# Side-chain changes in a nanobody against a PIN family protein

The target is the putative toxin-antitoxin system toxin component, PIN family, from unclassified Candidatus Kentron.

Target sequence, possibly a single domain: MRVFLDTNVLAAAFATRGLCSDLFEEVLKNHDPVLSIAILAELKRVLAKKFGIPDDRIGEILDLLGSSSYISVPGREPSYPITDSDDMSHLCAAENAGCAVFITGDKELQALDPIGAMRVLSPRGFWEMFELSRP

Starting nanobody, numbered sequentially rather than by an antibody scheme: QVQLQESGGGLVQAGGSLRLSCAASGSISSIDSMGWYRQAPGKEREFVAGILRSGITFYADSVKGRFTISRDNDTVYLQMNSLKPEDTAVYYCAASTGIELTRTSEVDYWGQGTQVTVSS

A model of the two together, with the target as the first chain:
Amino acid sequence: MRVFLDTNVLAAAFATRGLCSDLFEEVLKNHDPVLSIAILAELKRVLAKKFGIPDDRIGEILDLLGSSSYISVPGREPSYPITDSDDMSHLCAAENAGCAVFITGDKELQALDPIGAMRVLSPRGFWEMFELSRP
Amino acid sequence: QVQLQESGGGLVQAGGSLRLSCAASGSISSIDSMGWYRQAPGKEREFVAGILRSGITFYADSVKGRFTISRDNDTVYLQMNSLKPEDTAVYYCAASTGIELTRTSEVDYWGQGTQVTVSS
């Protein structure tokens, strides 16, 4: 299924070892990761500024994400009951790509679950959904 | 400090093809993304297609599968196939020093625009 990954999930996946890195590997292996250019731009800033990752390593991460993911562009500016215009853009890109799941660590976004047919889940919530569906 | 010059617009029958070109000059080493927007009469300027310095391409859904963006050094091309009357617009070349080309507020440089008219 198509799965949109928010910046906070991707940053955790590449800057730390833990649930988000395991989740990202699972999505690459068994699902269709979806991103936007806005996510890639935000991730670049976060990895550099918050985690101090060198530019050449950030370039490698962005190249991997770009080559392994469907890149969605937001269609129309949507109206969600949130205040952050970047989050609106990310949700719009995910809906436009027909994503089944939007994975985010942001509780404000999780509170919107569901948006139409799309689930809005924490990394833990998505992982637990898989645990229930495994043989 | 960056100049963008479009060419290749014109009048074409529905189902036809056109190829747009955008030549960039000036301080182009700072440009990380280039692409195309379009504006139909009475509508807002909308993103069409983009390409990053790395070669990653991305498209608005309305043109995906019909339009192809490519780059040769400082020139960006938009091959437009299977054209429809709704593709009629002024097409603008866009360039940014960042990778977020899909927002007009992040576009640093615009071309003058070239008219594309698709007759039914």
């Amino acid at each position: 299924m198509r799965v949109f990954l928010d910046t906070n999930v991707l940053a955790a996946a590449f800057a730390t070892r833990g649930l988000c890195s395991d989740l990202f590997e699972e999505v690459l292996k068994n699902h269709d990761p979806v991103l936007s250019i806005a996510i890639l731009a935000e991730l670049k800033r976060v990895l550099a500024k918050k985690f101090g990752i060198p530019d050449d390593r950030i370039g490698e991460i962005l190249d991997l994400l770009g080559s392994s993911s469907y890149i969605s562009v937001p269609g129309r500016e949507p109206s969600y009951p949130i205040t952050d215009s970047d989050d609106m853009s990310h949700l719009c890109a995910a809906e436009n790509a027909g994503c089944a799941v939007f994975i985010t660590g942001d509780k404000e976004l999780q509170a919107l679950d569901p948006i139409g047919a799309m689930r809005v889940l924490s990394p833990r919530g998505f992982w637990e959904m898989f645990e229930l569906s495994r043989p | 400090q960056v100049q963008l010059q479009e060419s290749g617009g014109g009048l074409v029958q529905a189902g036809g093809s056109l190829r747009l070109s955008c030549a960039a000059s000036g301080s182009i080493s700072s440009i990380d993304s280039m692409g195309w927007y379009r504006q139909a009469p009475g509508k807002e300027r909308e993103f069409v297609a983009g390409i990053l310095r790395s070669g990653i391409t991305f498209y608005a859904d309305s043109v995906k599968g019909r339009f192809t963006i490519s780059r040769d050094n400082d020139t960006v091309y938009l091959q437009m196939n299977s054209l429809k009357p709704e593709d009629t617009a002024v097409y603008y070349c866009a360039a940014s020093t960042g990778i977020e080309l899909t927002r007009t507020s992040e576009v640093d440089y615009w071309g003058q625009g070239t008219q594309v008219t698709v007759s039914s």

All structures and effects on binding described here were computed by a model, and none was measured.

## 1. Phe58 to Tyr

The first variant added a hydroxyl to Phe58, a CDR2 residue whose ring lay against the target's Ile37, Ile71 and Val73. The mutation was disfavored by the calculation, and the starting design remained the current lead. The model could not place the variant reliably, so there were no contacts to explain why so small an addition mattered.

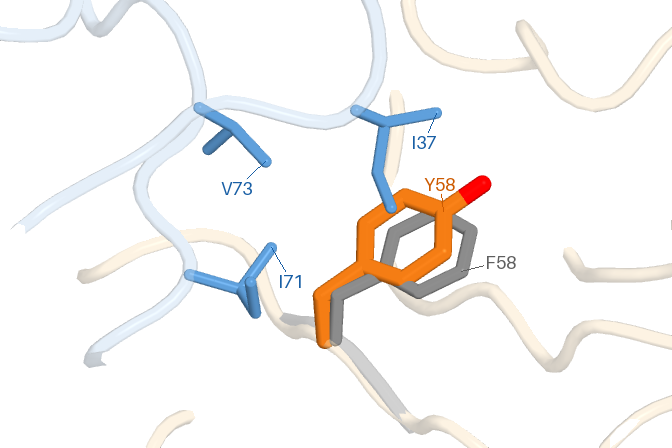
Phe58 to Tyr beside target Ile37, Ile71 and Val73, with the old side chain gray, the new one orange and the target's residues blue. Here and below, any dashes link polar atoms that lie close in one sampled model; the text counts only contacts that most of the models share.

## 2. Glu100 to His and Arg103 to Lys

Both mutations fell in CDR3, where Glu100 rested on the target's Ala38 and Arg103 formed a salt bridge with its Asp86. Predicted affinity decreased, and the pair was dropped. No dependable pose emerged. Lysine keeps the positive charge but lacks arginine's reach, while histidine trades an acid for a ring, and either could have been responsible.

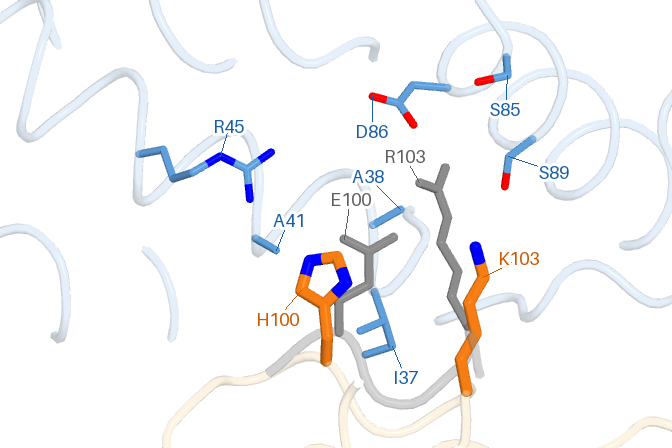
Glu100 to His and Arg103 to Lys, with target residues including Ala38, Arg45 and Asp86.

## 3. Leu101 to Met and Arg103 to Leu

In CDR3, Leu101 only grazed the target's Ile37, whereas Arg103 was paired with its Asp86. The variant underperformed in silico and was set aside. Its position on the target was uncertain. Leucine cannot form a salt bridge, which offers a plausible reason, although the methionine may also have contributed.

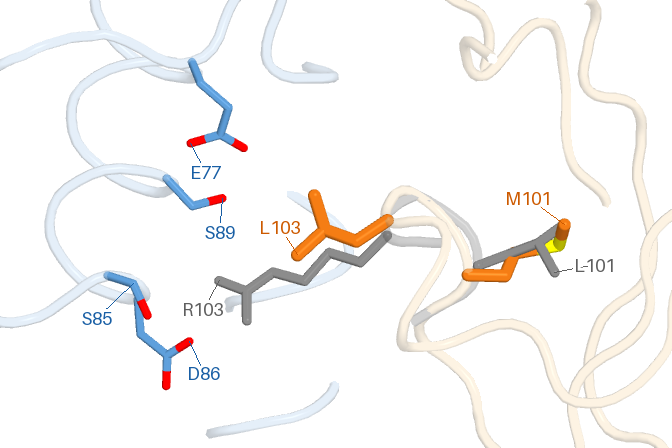
Leu101 to Met and Arg103 to Leu, laid onto the earlier design's pose near target Glu77, Ser85, Asp86 and Ser89.

## 4. Phe58 to Tyr and Tyr59 to Trp

This variant altered neighbors in CDR2. Phe58 covered the target's Ile37, Ile71 and Val73, and Tyr59 made marginal contact with Val73. By the model, it was less likely to bind, and the current lead stood. No trustworthy pose was found. Since Tyr58 alone had already lowered predicted affinity in this background, little could be learned about the tryptophan.

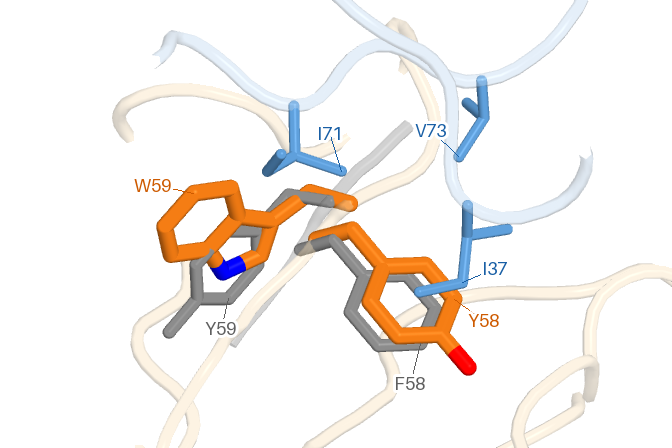
Phe58 to Tyr and Tyr59 to Trp, with target Ile37, Ile71 and Val73.

## 5. Thr102 to Tyr

Thr102 in CDR3, which sat against the target's Val73, was replaced by a much larger aromatic residue. Predicted affinity was essentially unchanged, so the mutation was not kept.

The tyrosine reached the target's Ile37 and Pro74 as well as Val73. Elsewhere, however, the binder's Phe47 lost contact with Val73, its Phe58 with Ile71, and its Glu100 with Ala38. The local gain may have been offset by these losses.

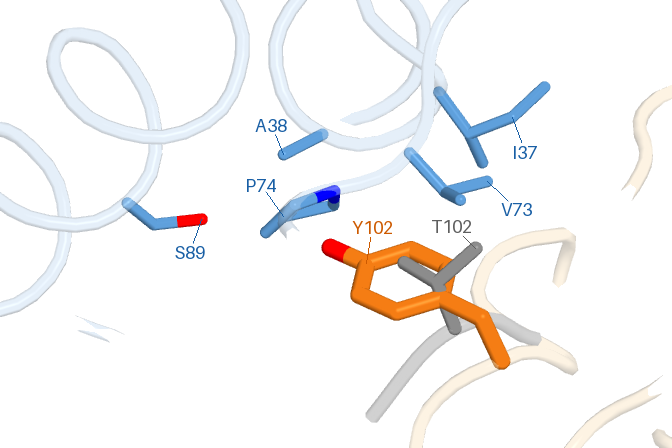
Thr102 to Tyr, with target residues including Ile37, Val73 and Pro74.

## 6. Glu100 to Phe

Here the only mutation was at CDR3 residue Glu100, which leaned on Ala38 in a target helix. The calculation disfavored the variant, and it was discarded. The model gave no reliable placement. A rigid ring may fit poorly against this helix, or the acidic group may have been useful. Either reading would also fit the earlier variant containing His100.

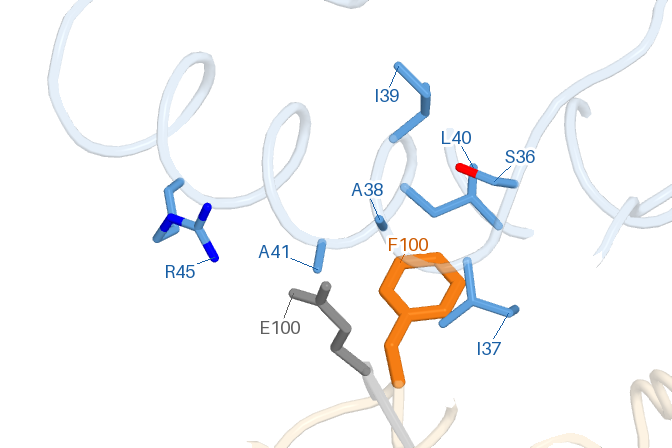
Glu100 to Phe, laid onto the earlier design's pose near target residues including Ile37, Ala38, Ala41 and Arg45.

## 7. Ile56 to Thr and Glu100 to Asp

Two side chains became smaller. Ile56 in CDR2 had brushed the target's Leu62 and Gly66, and Glu100 in CDR3 had rested on its Ala38. Predicted affinity increased, and the variant became the current lead with both mutations.

Thr56 settled against Gly66, while Asp100 kept the contact with Ala38. Glycine has no side chain, so a compact partner might approach the helix closely there, and aspartate preserves the charge with a shorter reach. Neither mutation was tested alone, so the gain belonged to the pair.

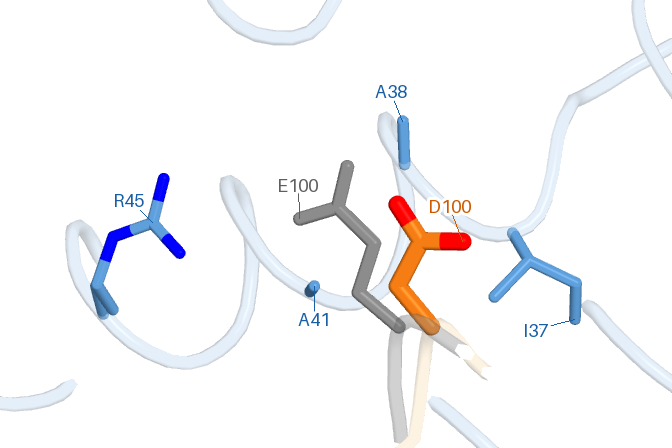
Glu100 to Asp, with target Ile37, Ala38, Ala41 and Arg45.

## 8. Thr56 to Leu

The newly introduced Thr56, lying against the target's Gly66, was exchanged for a larger nonpolar residue. The variant performed about as well in silico as the current lead, and threonine was retained.

Leu56 also met Gly66. In the binder's framework, Asp61 gained a hydrogen bond to the target's Tyr70, and Lys64 gained one to the backbone of its Ile71, without a clear predicted benefit. Apparently neither the small size nor the hydroxyl of threonine was essential.

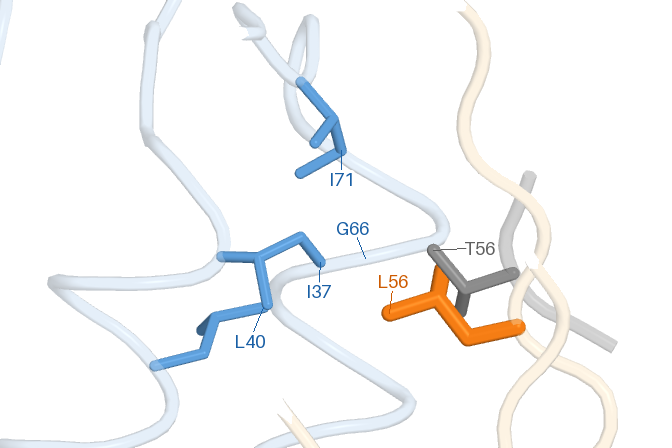
Thr56 to Leu, with target Ile37, Leu40, Gly66 and Ile71.

## 9. Leu52 to Asn

Leu52 in CDR2 made a hydrophobic contact with the target's Ile37, and asparagine offered a polar group of similar size. Predicted affinity fell sharply, so Leu52 stayed. The variant could not be positioned with confidence. An amide pressed against isoleucine would give up water without finding a hydrogen-bond partner in that side chain, which probably accounted for the loss.

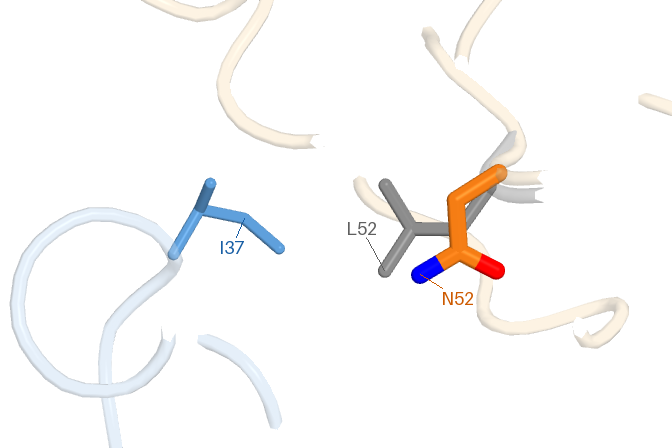
Leu52 to Asn, laid onto the earlier design's pose beside target Ile37.

## 10. Phe58 to Ile and Arg103 to Gly

This variant removed the CDR2 ring that spanned the target's Ile37, Ile71 and Val73, together with the CDR3 side chain that paired with its Asp86. It was strongly disfavored by the calculation and was not carried forward.

No credible pose remained. Isoleucine offers less flat surface than phenylalanine, and glycine both eliminates the salt bridge and loosens the backbone. The two possible costs could not be separated.

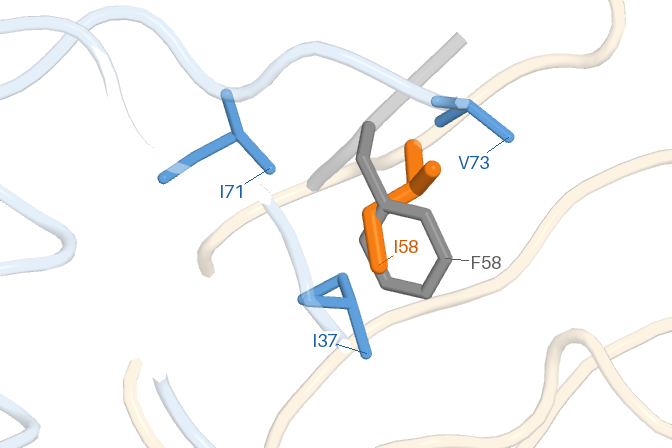
Phe58 to Ile, with target Ile37, Ile71 and Val73.

## 11. Leu52 to Glu

Leu52, the CDR2 partner of the target's Ile37, was next changed to a charged residue. By the model, this variant was far less likely to bind, and the current lead was unchanged. It again lacked a dependable pose. Burying a carboxylate against a hydrocarbon is costly, and together with the asparagine result this suggested that position 52 needed a nonpolar side chain.

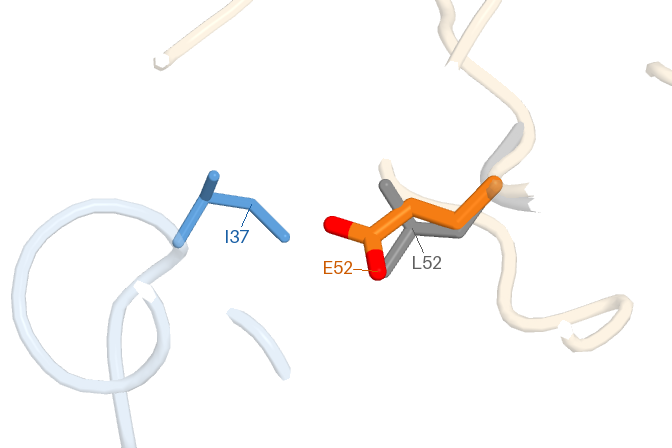
Leu52 to Glu, laid onto the earlier design's pose beside target Ile37.

## 12. Asp32 to Glu and Phe58 to Tyr

Asp32 in CDR1 lightly touched the target's Lys44, while Phe58 in CDR2 still covered its Ile37, Ile71 and Val73. The double mutant outperformed the current lead in silico and replaced it.

Tyr58 kept all the partners of phenylalanine, and Glu32 made no persistent contact with the target. The binder's Ile99 gained contacts with target Ile37 and Lys44, while its Phe47 left Val73 and its Asp100 loosened from Ala38. A small shift in how the nanobody sat may have helped. Tyr58 had been disfavored in the starting design, so its effect seemed to depend on the surrounding sequence, but neither mutation could be credited alone.

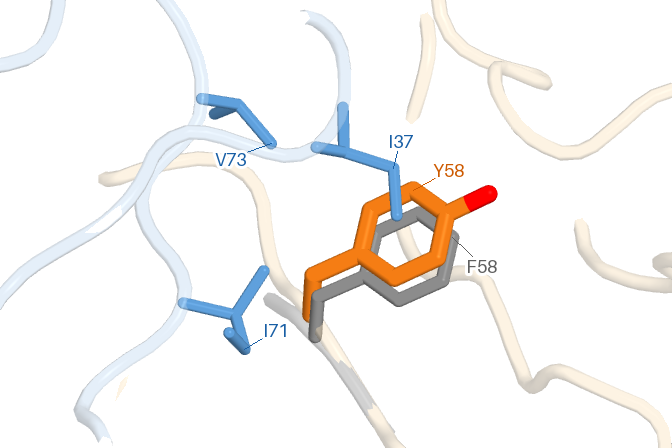
Phe58 to Tyr, with target Ile37, Ile71 and Val73.

## 13. Thr56 to Asn

Thr56 in CDR2, still against the target's Gly66, was replaced by another small polar residue. Predicted affinity decreased, and threonine was kept.

Asn56 also contacted Gly66, so the contacts alone did not explain the difference. Threonine and leucine both present methyl groups and asparagine does not, which hinted that some nonpolar surface was useful here.

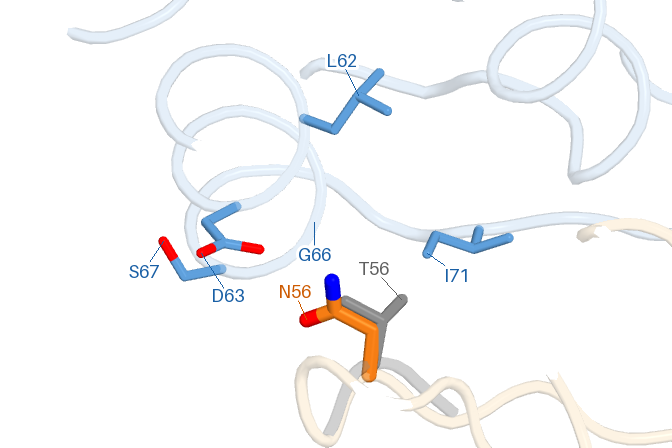
Thr56 to Asn, with target residues including Leu62, Asp63 and Gly66.

## 14. Tyr58 to Pro and Asp100 to Glu

Tyr58 in CDR2 lay across the target's Ile37, Ile71 and Val73, and Asp100 in CDR3 now only skimmed its Ile37, Ala38 and Ala41. The variant underperformed by a wide margin in silico and was dropped.

The model found no convincing placement. Proline was the likelier cause, because it removes the aromatic surface and constrains the backbone, whereas glutamate had been accommodated in the starting design. The mutations were not tested separately, however.

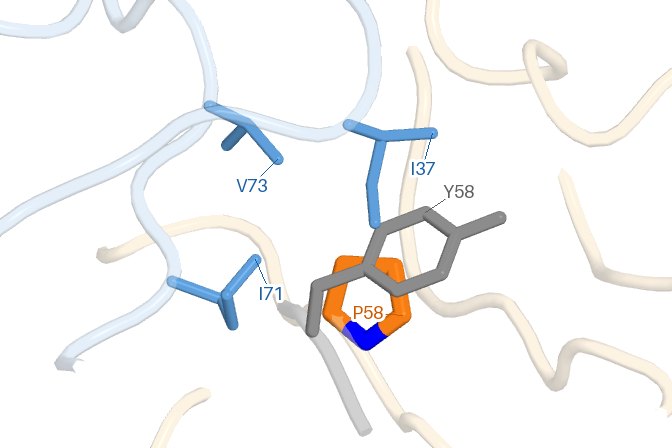
Tyr58 to Pro, with target Ile37, Ile71 and Val73.

## 15. Thr102 to Tyr

Thr102 in CDR3, resting on the target's Val73, was again changed to tyrosine, now alongside Glu32, Thr56, Tyr58 and Asp100. The calculation favored the mutation, and the variant became the current lead.

Tyr102 lay against the target's Val73 and Pro74 and formed a hydrogen bond to the backbone of its Gly75. Tyrosine suits such a loop, since its ring can cover nonpolar side chains while its hydroxyl reaches exposed backbone. In variant 5 that hydrogen bond was absent and other contacts were lost, which may explain why the same mutation had been neutral there.

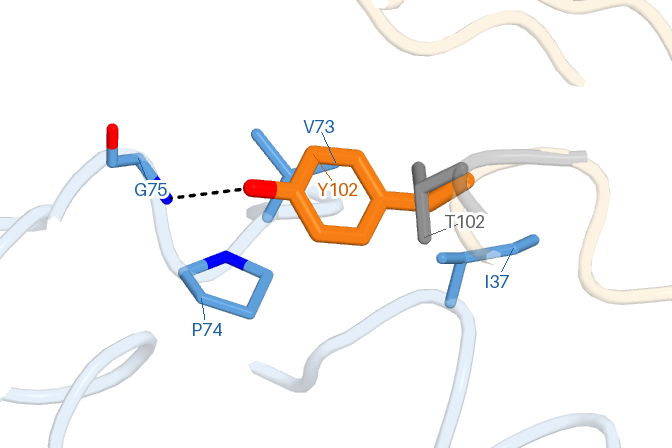
Thr102 to Tyr, with target Ile37, Val73, Pro74 and Gly75.

## The best design and what the target favors

Variant 15 was the best overall, carrying Asp32 to Glu, Ile56 to Thr, Phe58 to Tyr, Glu100 to Asp and Thr102 to Tyr. Its predicted affinity was far higher than that of the starting design, although the modelled interface was only moderately confident.

Final sequence: QVQLQESGGGLVQAGGSLRLSCAASGSISSIESMGWYRQAPGKEREFVAGILRSGTTYYADSVKGRFTISRDNDTVYLQMNSLKPEDTAVYYCAASTGIDLYRTSEVDYWGQGTQVTVSS

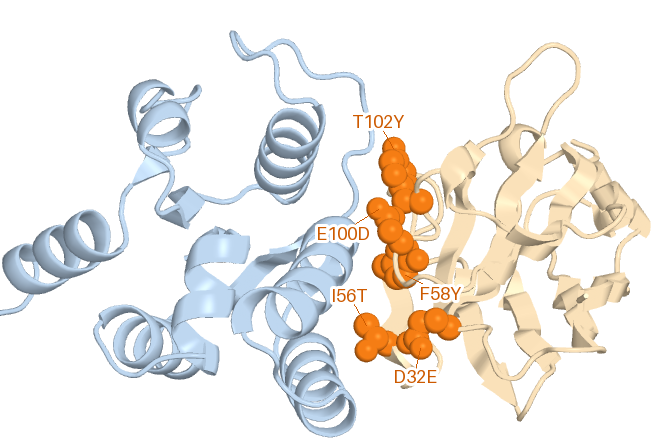
The final complex, with the target pale blue, the binder pale orange and the side chains that differ from the start as orange spheres.

The predictions favored covering the target's hydrophobic surface around Ile37, Ile71 and Val73, with a nonpolar residue at binder position 52 and an aromatic ring at 58. In the final background, they also preferred tyrosine at 102, where it met the target loop from Val73 to Gly75. Threonine or leucine suited position 56 against target Gly66, and an acidic residue suited position 100 beside target Ala38.

The binder's Ile99 covered target Ile37, Leu40, Ala41 and Lys44, and its framework residues Asp61 and Lys64 hydrogen-bonded to target Asn96 and Tyr70, respectively, though none of these binder positions was varied. Arg103 kept its salt bridge to target Asp86. Every variant that replaced it was disfavored, but always in company with another mutation.

The predictions argued most strongly against a polar or charged residue at binder position 52. They also discouraged asparagine at 56, phenylalanine at 100 and, on evidence from double mutants, loss of the aromatic ring at 58.